# Tuning a minibinder against a bacterial isomerase

The starting design is a 63-residue minibinder that rests two helices against a loop-rich surface of 5-carboxymethyl-2-hydroxymuconate isomerase from Gammaproteobacteria.

Target sequence: MPHLTIQVTPNVSIAHEESFLKVLNKVLWDSGHFGKATDIKARIIPVETFLVGVEDDEQANGFVYAHLKIMSGRDILIRNQLAEQLVATIEQTLGAEQSGRASLQVCVEVEEISAVYHKKMLNS

Starting design: SEVERLYRELKRLDSRKAELERAIKASGGDPALEAELEATLDERYEVWMRYFRAKRRARRAAQ

The binder's first helix meets the target around I14 and H16. Its second helix runs from target H16, past R101 and P10, to an acidic loop carrying D56 and E58. All structures and binding effects described here are computed, and none is an experimental measurement.

## 1. Y45->Q

Binder Y45, on helix 2, lies against target R101 and hydrogen-bonds to the backbone of target A102. What happens with glutamine here?

Prediction: Computed binding goes down sharply. The variant has no reliable placement on the target, suggesting that the aromatic ring provides support a flexible amide cannot. Y45 stays.

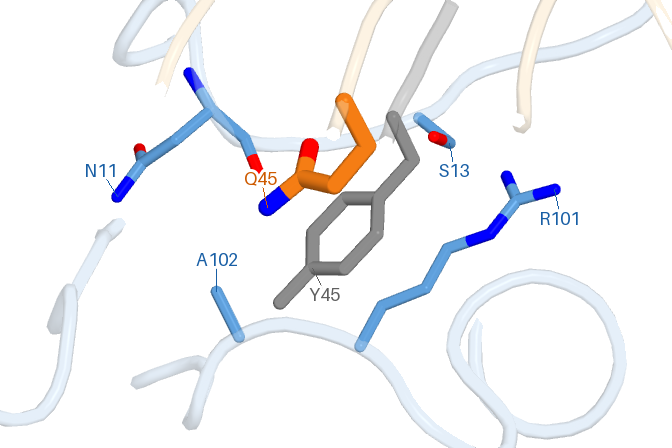
Y45->Q, with the old side chain in gray, the new one in orange, and target N11, S13, R101 and A102 in blue. These views use one predicted model apiece and draw its polar contacts as dashes; some don't hold up in repeat predictions, and the text doesn't count them.

## 2. R60->E

Near the end of helix 2, binder R60 forms salt bridges with target D56 and E58. What does reversing its charge do?

Prediction: Expected affinity is about the same. The glutamate sits near the like charge of target D56, and binder R44 loses its hydrogen bond to target S13. Salt bridges at this edge may contribute little. The mutation is not kept.

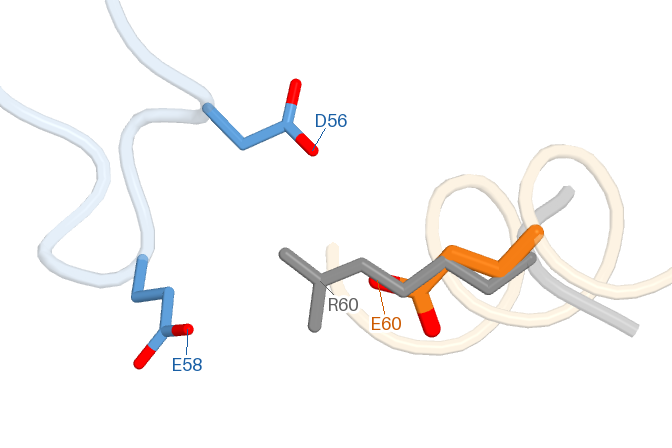
R60->E beside target D56 and E58.

## 3. W48->E

Binder W48, on helix 2, nestles among target P10, N11, F50 and A60. How does glutamate fare in its place?

Prediction: The predicted effect is strongly negative, and no dependable binding arrangement emerges. A small, charged side chain is probably a poor substitute for a broad ring on this largely nonpolar patch. W48 stays.

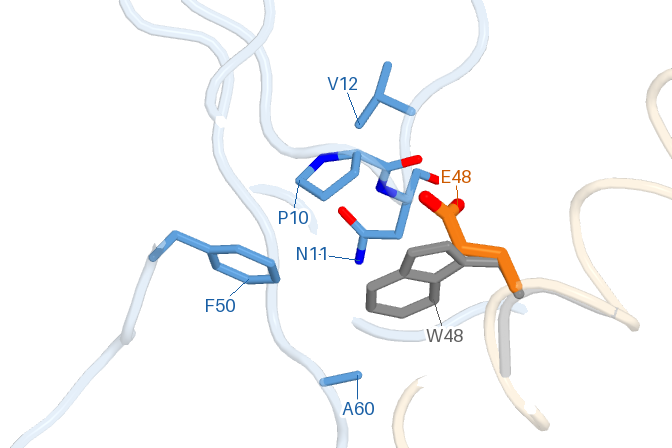
W48->E overlaid on the earlier pose, with target P10, N11, V12, F50 and A60.

## 4. E21->S

On helix 1, binder E21 leans on target H16 and hydrogen-bonds to its backbone. What follows from shortening it to serine?

Prediction: Computed binding goes up, and this variant becomes the working design. S21 makes no lasting contact, but binder K17 and K25 gain salt bridges to target E17 and E18, respectively. Binder L37 shifts from target H16 to A15, while binder R44 loses its bond to target S13 and binder R56 its salt bridge to target E58. Removing a negative charge near two target glutamates may let the lysines engage them.

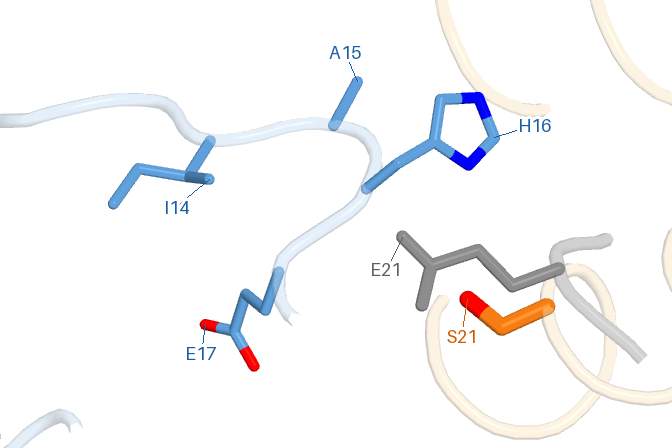
E21->S near target I14, A15, H16 and E17.

## 5. E34->T and R56->Y

On helix 2, binder E34 hydrogen-bonds to target H16, while binder R56 only grazes target D57 and E58. What if they become threonine and tyrosine?

Prediction: The pair is expected to reduce affinity greatly and is dropped. Y56 contacts target D56 and hydrogen-bonds to E58, but T34 lets go of target H16, and binder K25 loses its salt bridge. Those losses may outweigh the gains, though neither mutation can be blamed alone.

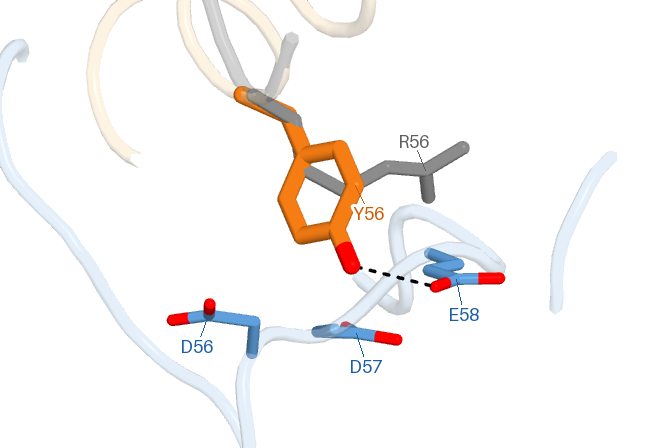
R56->Y with target D56, D57 and E58.

## 6. K17->L

Binder K17, on helix 1, hydrogen-bonds to the backbone of target I14 and pairs with target E17. How does leucine compare?

Prediction: Computed binding goes far down, leaving the binder's position uncertain. Leucine can form neither the hydrogen bond nor the salt bridge, which likely explains the loss. K17 stays.

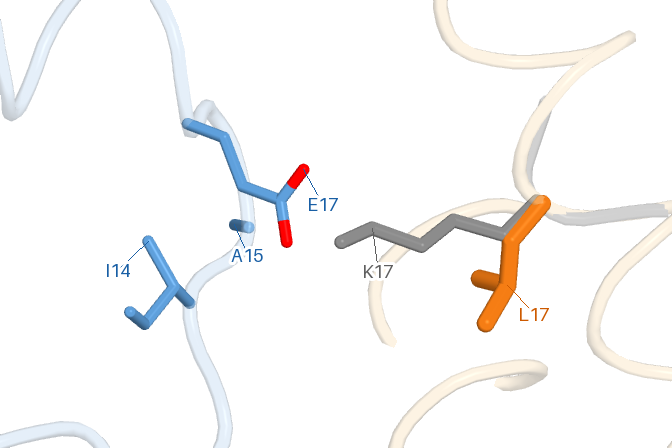
K17->L overlaid on the earlier pose, with target I14, A15 and E17.

## 7. E38->Y

Binder E38, on helix 2, has no consistent contact with the target. What does tyrosine do here?

Prediction: Computed binding is essentially unchanged. Y38 reaches target A15 and E97, but the salt bridge from binder K25 to target E18 disappears, so gain and loss may cancel. The working design stays as it is.

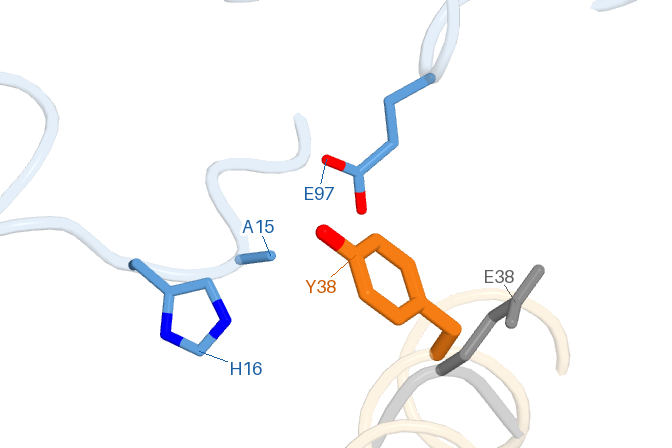
E38->Y near target A15, H16 and E97.

## 8. K17->I

Binder K17 still links helix 1 to target I14 and E17. What about the branched side chain of isoleucine?

Prediction: A large reduction in affinity is expected. The binder docks differently, with I17 against target I76 and L77. As with leucine, losing the charged amino group probably removes an anchor at the original site. The variant is set aside.

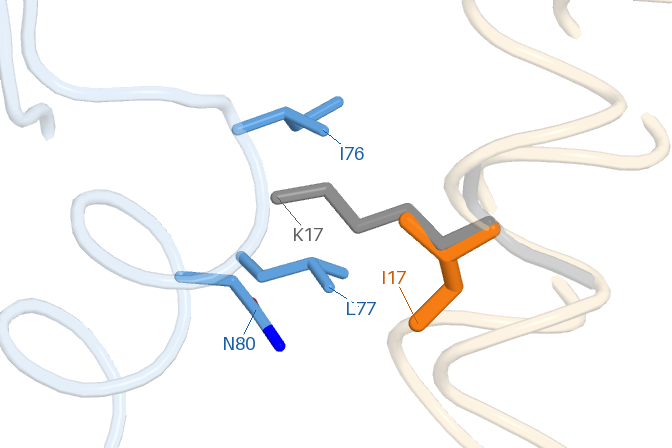
K17->I with the two binders superimposed, beside target I76, L77 and N80.

## 9. L37->Y

Binder L37, on helix 2, rests on target A15. How does the site respond to a larger, aromatic residue?

Prediction: The predicted effect is negative, so L37 stays. Y37 touches target A15 and H16 and bonds to the H16 backbone, and binder R56 regains its salt bridge. However, binder K17 loses its hydrogen bond to target I14. The extra bulk may disturb a contact worth more than those it adds.

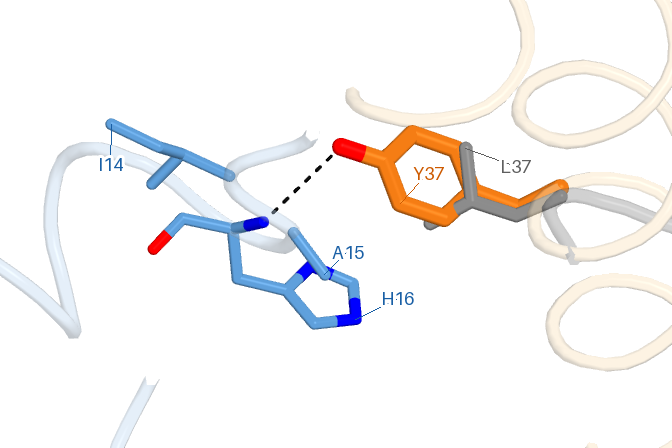
L37->Y alongside target I14, A15 and H16.

## 10. L37->S

What if the same leucine, sitting on target A15, becomes a small, polar serine?

Prediction: Computed binding goes down, and leucine is retained. S37 has no stable partner. Binder K17 trades its backbone bond from target I14 to A15 and loses its salt bridge. Both replacements suggest that leucine's size helps hold this region in register.

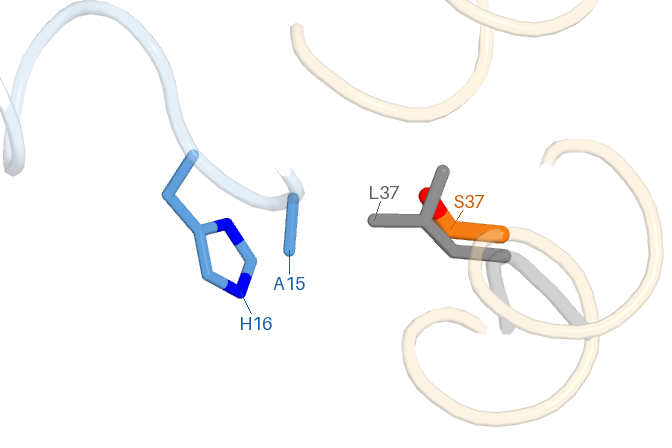
L37->S next to target A15 and H16.

## 11. I24->S

Binder I24, on helix 1, presses against target H16. What is the effect of serine here?

Prediction: The mutation is expected to enhance affinity, and it joins E21->S in the working design. S24 only brushes target H16, but binder S21 now hydrogen-bonds to that histidine and binder L37 touches it again. Trimming the side chain may give the histidine room to settle between the helices.

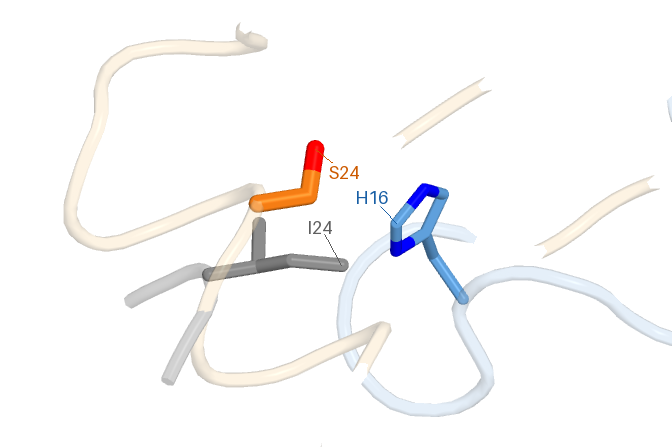
I24->S beside target H16.

## 12. L10->A and E38->Y

Neither binder L10, on helix 1, nor binder E38, on helix 2, engages the target consistently. What happens with alanine and tyrosine together?

Prediction: The predicted effect is positive, and both mutations are carried forward. Y38 lies against target A15 and E97 and hydrogen-bonds to E97. A10 makes no regular contact, but binder Y7 and K11 now engage target E48. Binder W48 gives up target N11 and F50, and binder K17 stops touching target A15.

The smaller alanine may let the helices seat differently. Still, E38->Y alone was neutral before I24->S, and L10->A is untested alone, so the credit cannot be divided.

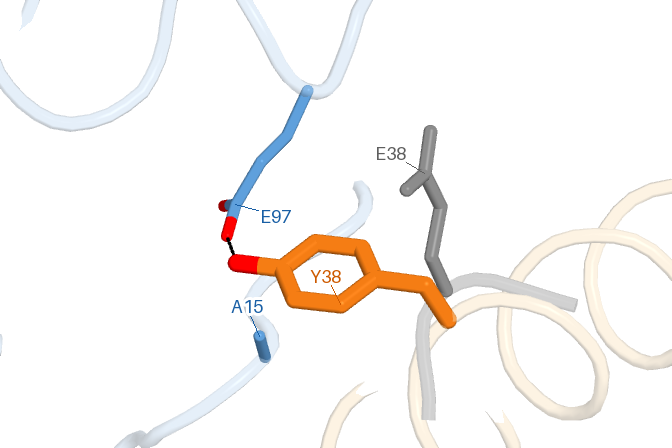
E38->Y with target A15 and E97.

## 13. W48->N

Binder W48 now sits against target P10 and E48. How does asparagine perform there?

Prediction: Computed binding goes down. N48 scarcely reaches target P10, and binder L41 loses target S13, although binder R44 gains a backbone bond to target V12. As with glutamate, the likely cost is the missing ring surface. W48 stays.

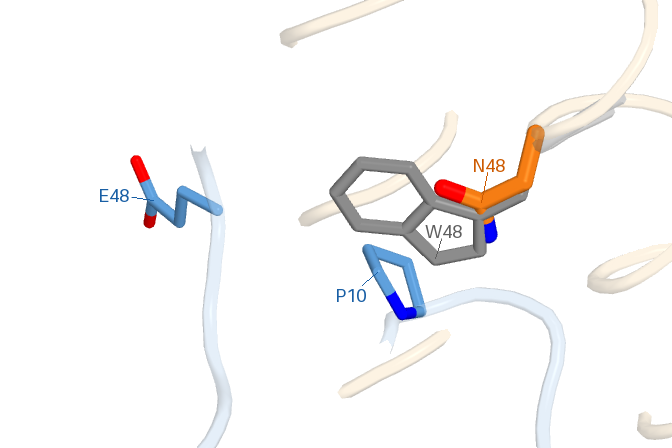
W48->N near target P10 and E48.

## 14. Y7->T and K25->Y

On helix 1, binder Y7 touches and hydrogen-bonds to target E48, while binder K25 pairs with target E18. What do threonine and tyrosine do in their places?

Prediction: The predicted effect is strongly negative, and neither is kept. Neither new residue holds on to the target. Binder L41 also loses target S13, and binder W48 loses target E48. Releasing both ends of the helix plausibly loosens the interface, but each mutation's share is unknown.

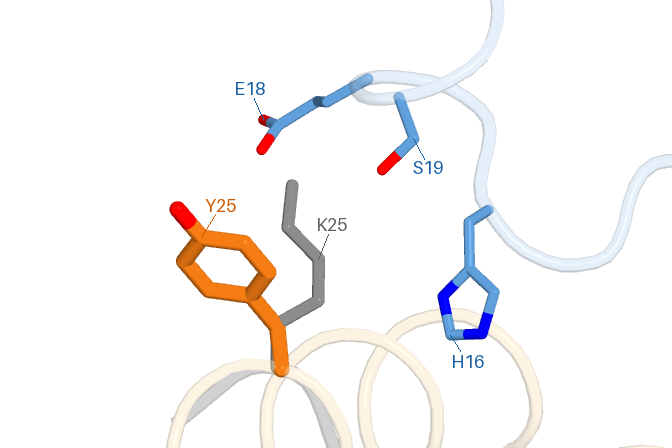
K25->Y near target H16, E18 and S19.

## 15. L41->K

Binder L41, on helix 2, covers target S13 and A15. What does a positive charge do here?

Prediction: Lysine is expected to reduce affinity, so L41 stays. K41 still touches target A15 but lies near target R101, and binder Y38 loses its hold on target E97. Repulsion between the positive charges probably outweighs new contacts from binder M49 to target N11 and from binder R59 to the acidic loop.

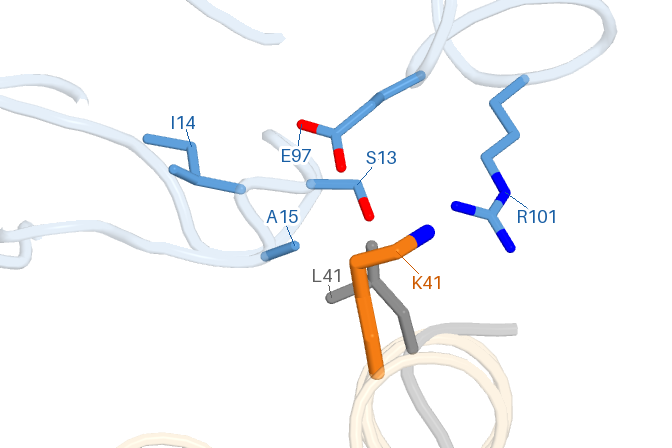
L41->K among target S13, I14, A15, E97 and R101.

## 16. A32->G

Binder A32, on helix 2, has no regular target partner. What happens when it becomes glycine?

Prediction: The predicted effect is neutral. G32 also stays clear of the target, and any added flexibility seems to matter little. The working design keeps alanine.

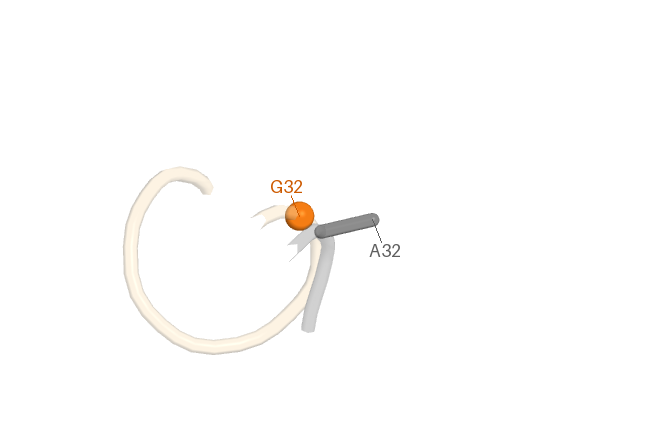
A32->G, with no target residue close enough to draw.

## 17. K17->L

In the current working design, binder K17 still bonds to the target I14 backbone and pairs with target E17. How does leucine fare in this background?

Prediction: Computed binding goes down, and K17 stays. L17 finds no lasting contact, and binder Y38 no longer rests against target E97. Binder R44 gains a backbone bond to target V12 and binder R56 a salt bridge to target E58, apparently too little to replace the lysine's polar contacts.

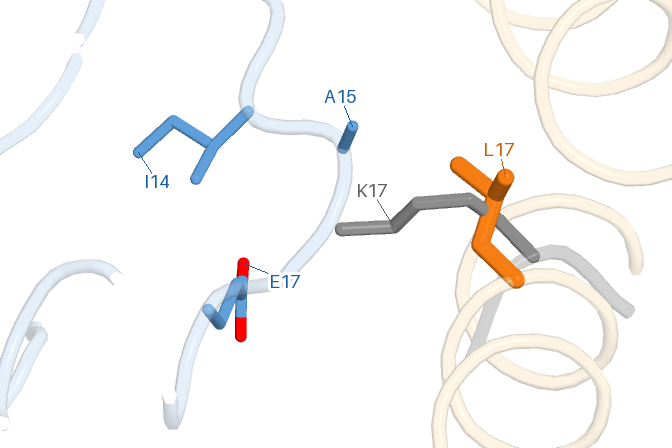
K17->L beside target I14, A15 and E17.

## 18. R44->F

Binder R44, on helix 2, hydrogen-bonds to the backbone of target P10. What comes of swapping it for phenylalanine?

Prediction: Computed binding goes down steeply. The binder adopts another pose, with F44 against target Q92 and T93. The ring cannot donate arginine's hydrogen bond, which may help fix the original position. R44 stays.

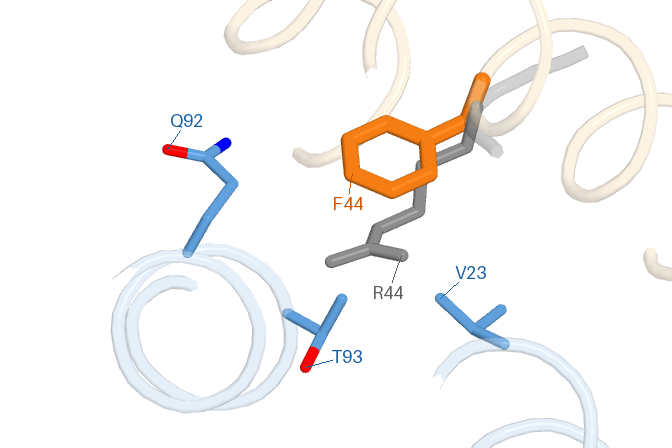
R44->F with the two binders superimposed, beside target V23, Q92 and T93.

## 19. K11->H and K17->T

On helix 1, binder K11 forms a salt bridge with target E48, and binder K17 holds target I14 and E17. What if they become histidine and threonine?

Prediction: The predicted effect is negative, and both lysines stay. H11 hydrogen-bonds to target E48, T17 has no stable contact, and binder L41 loses target S13. The result fits the other K17 variants, though K11->H may also contribute.

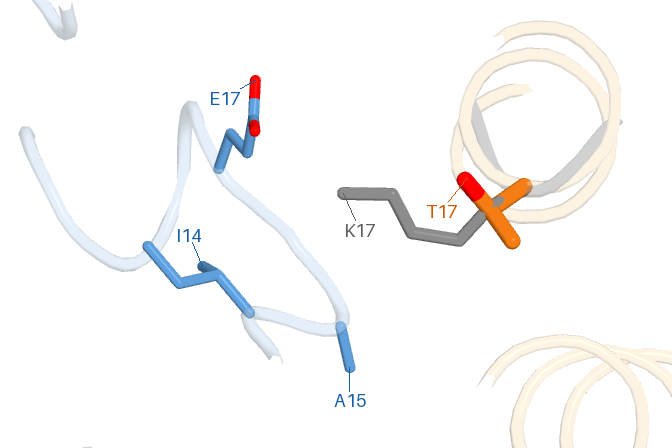
K17->T with target I14, A15 and E17.

## The resulting design

The best design is variant 12, carrying L10->A, E21->S, I24->S and E38->Y. Its predicted binding is far better than that of the start, and its interface is modelled with confidence.

Final sequence: SEVERLYREAKRLDSRKAELSRASKASGGDPALEAELYATLDERYEVWMRYFRAKRRARRAAQ

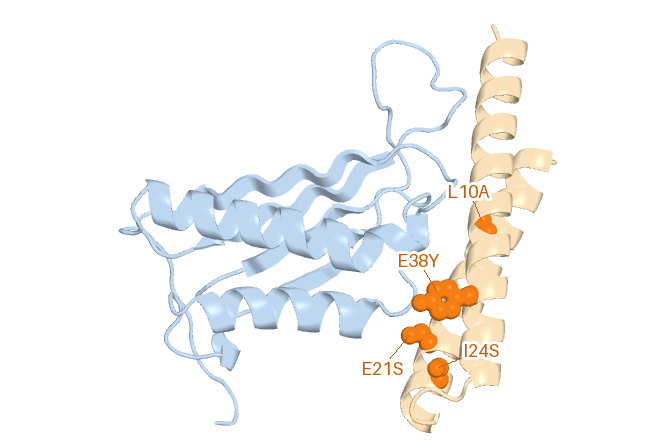
The final complex, with the target in pale blue, the binder in pale orange, and side chains that differ from the start as orange spheres.

## What this target wants from a binder

On helix 1, the predictions favor lysines facing the target's glutamates. The clearest case is binder K17, which serves both target E17 and the I14 backbone. Binder K25 pairs with target E18, and binder Y7 and K11 meet target E48, although these three were only changed in double mutations. Near target H16, small, neutral serines are favored at binder positions 21 and 24, with binder E34 supplying another hydrogen bond.

On helix 2, the predictions favor leucines at 37 and 41 over target A15, arginine at 44 for the target P10 backbone, and large aromatics at 45 and 48 against target R101 and P10. Binder Y38 suits target E97, though its predicted gain appears only alongside L10->A. Binder positions 32 and 60 tolerate the changes tried.

The predictions argue against uncharged residues at binder position 17, a nonpolar ring at 44, smaller polar residues at 45 or 48, resizing 37, and a positive charge at 41 beside target R101. They favor new contacts that leave these anchors in place.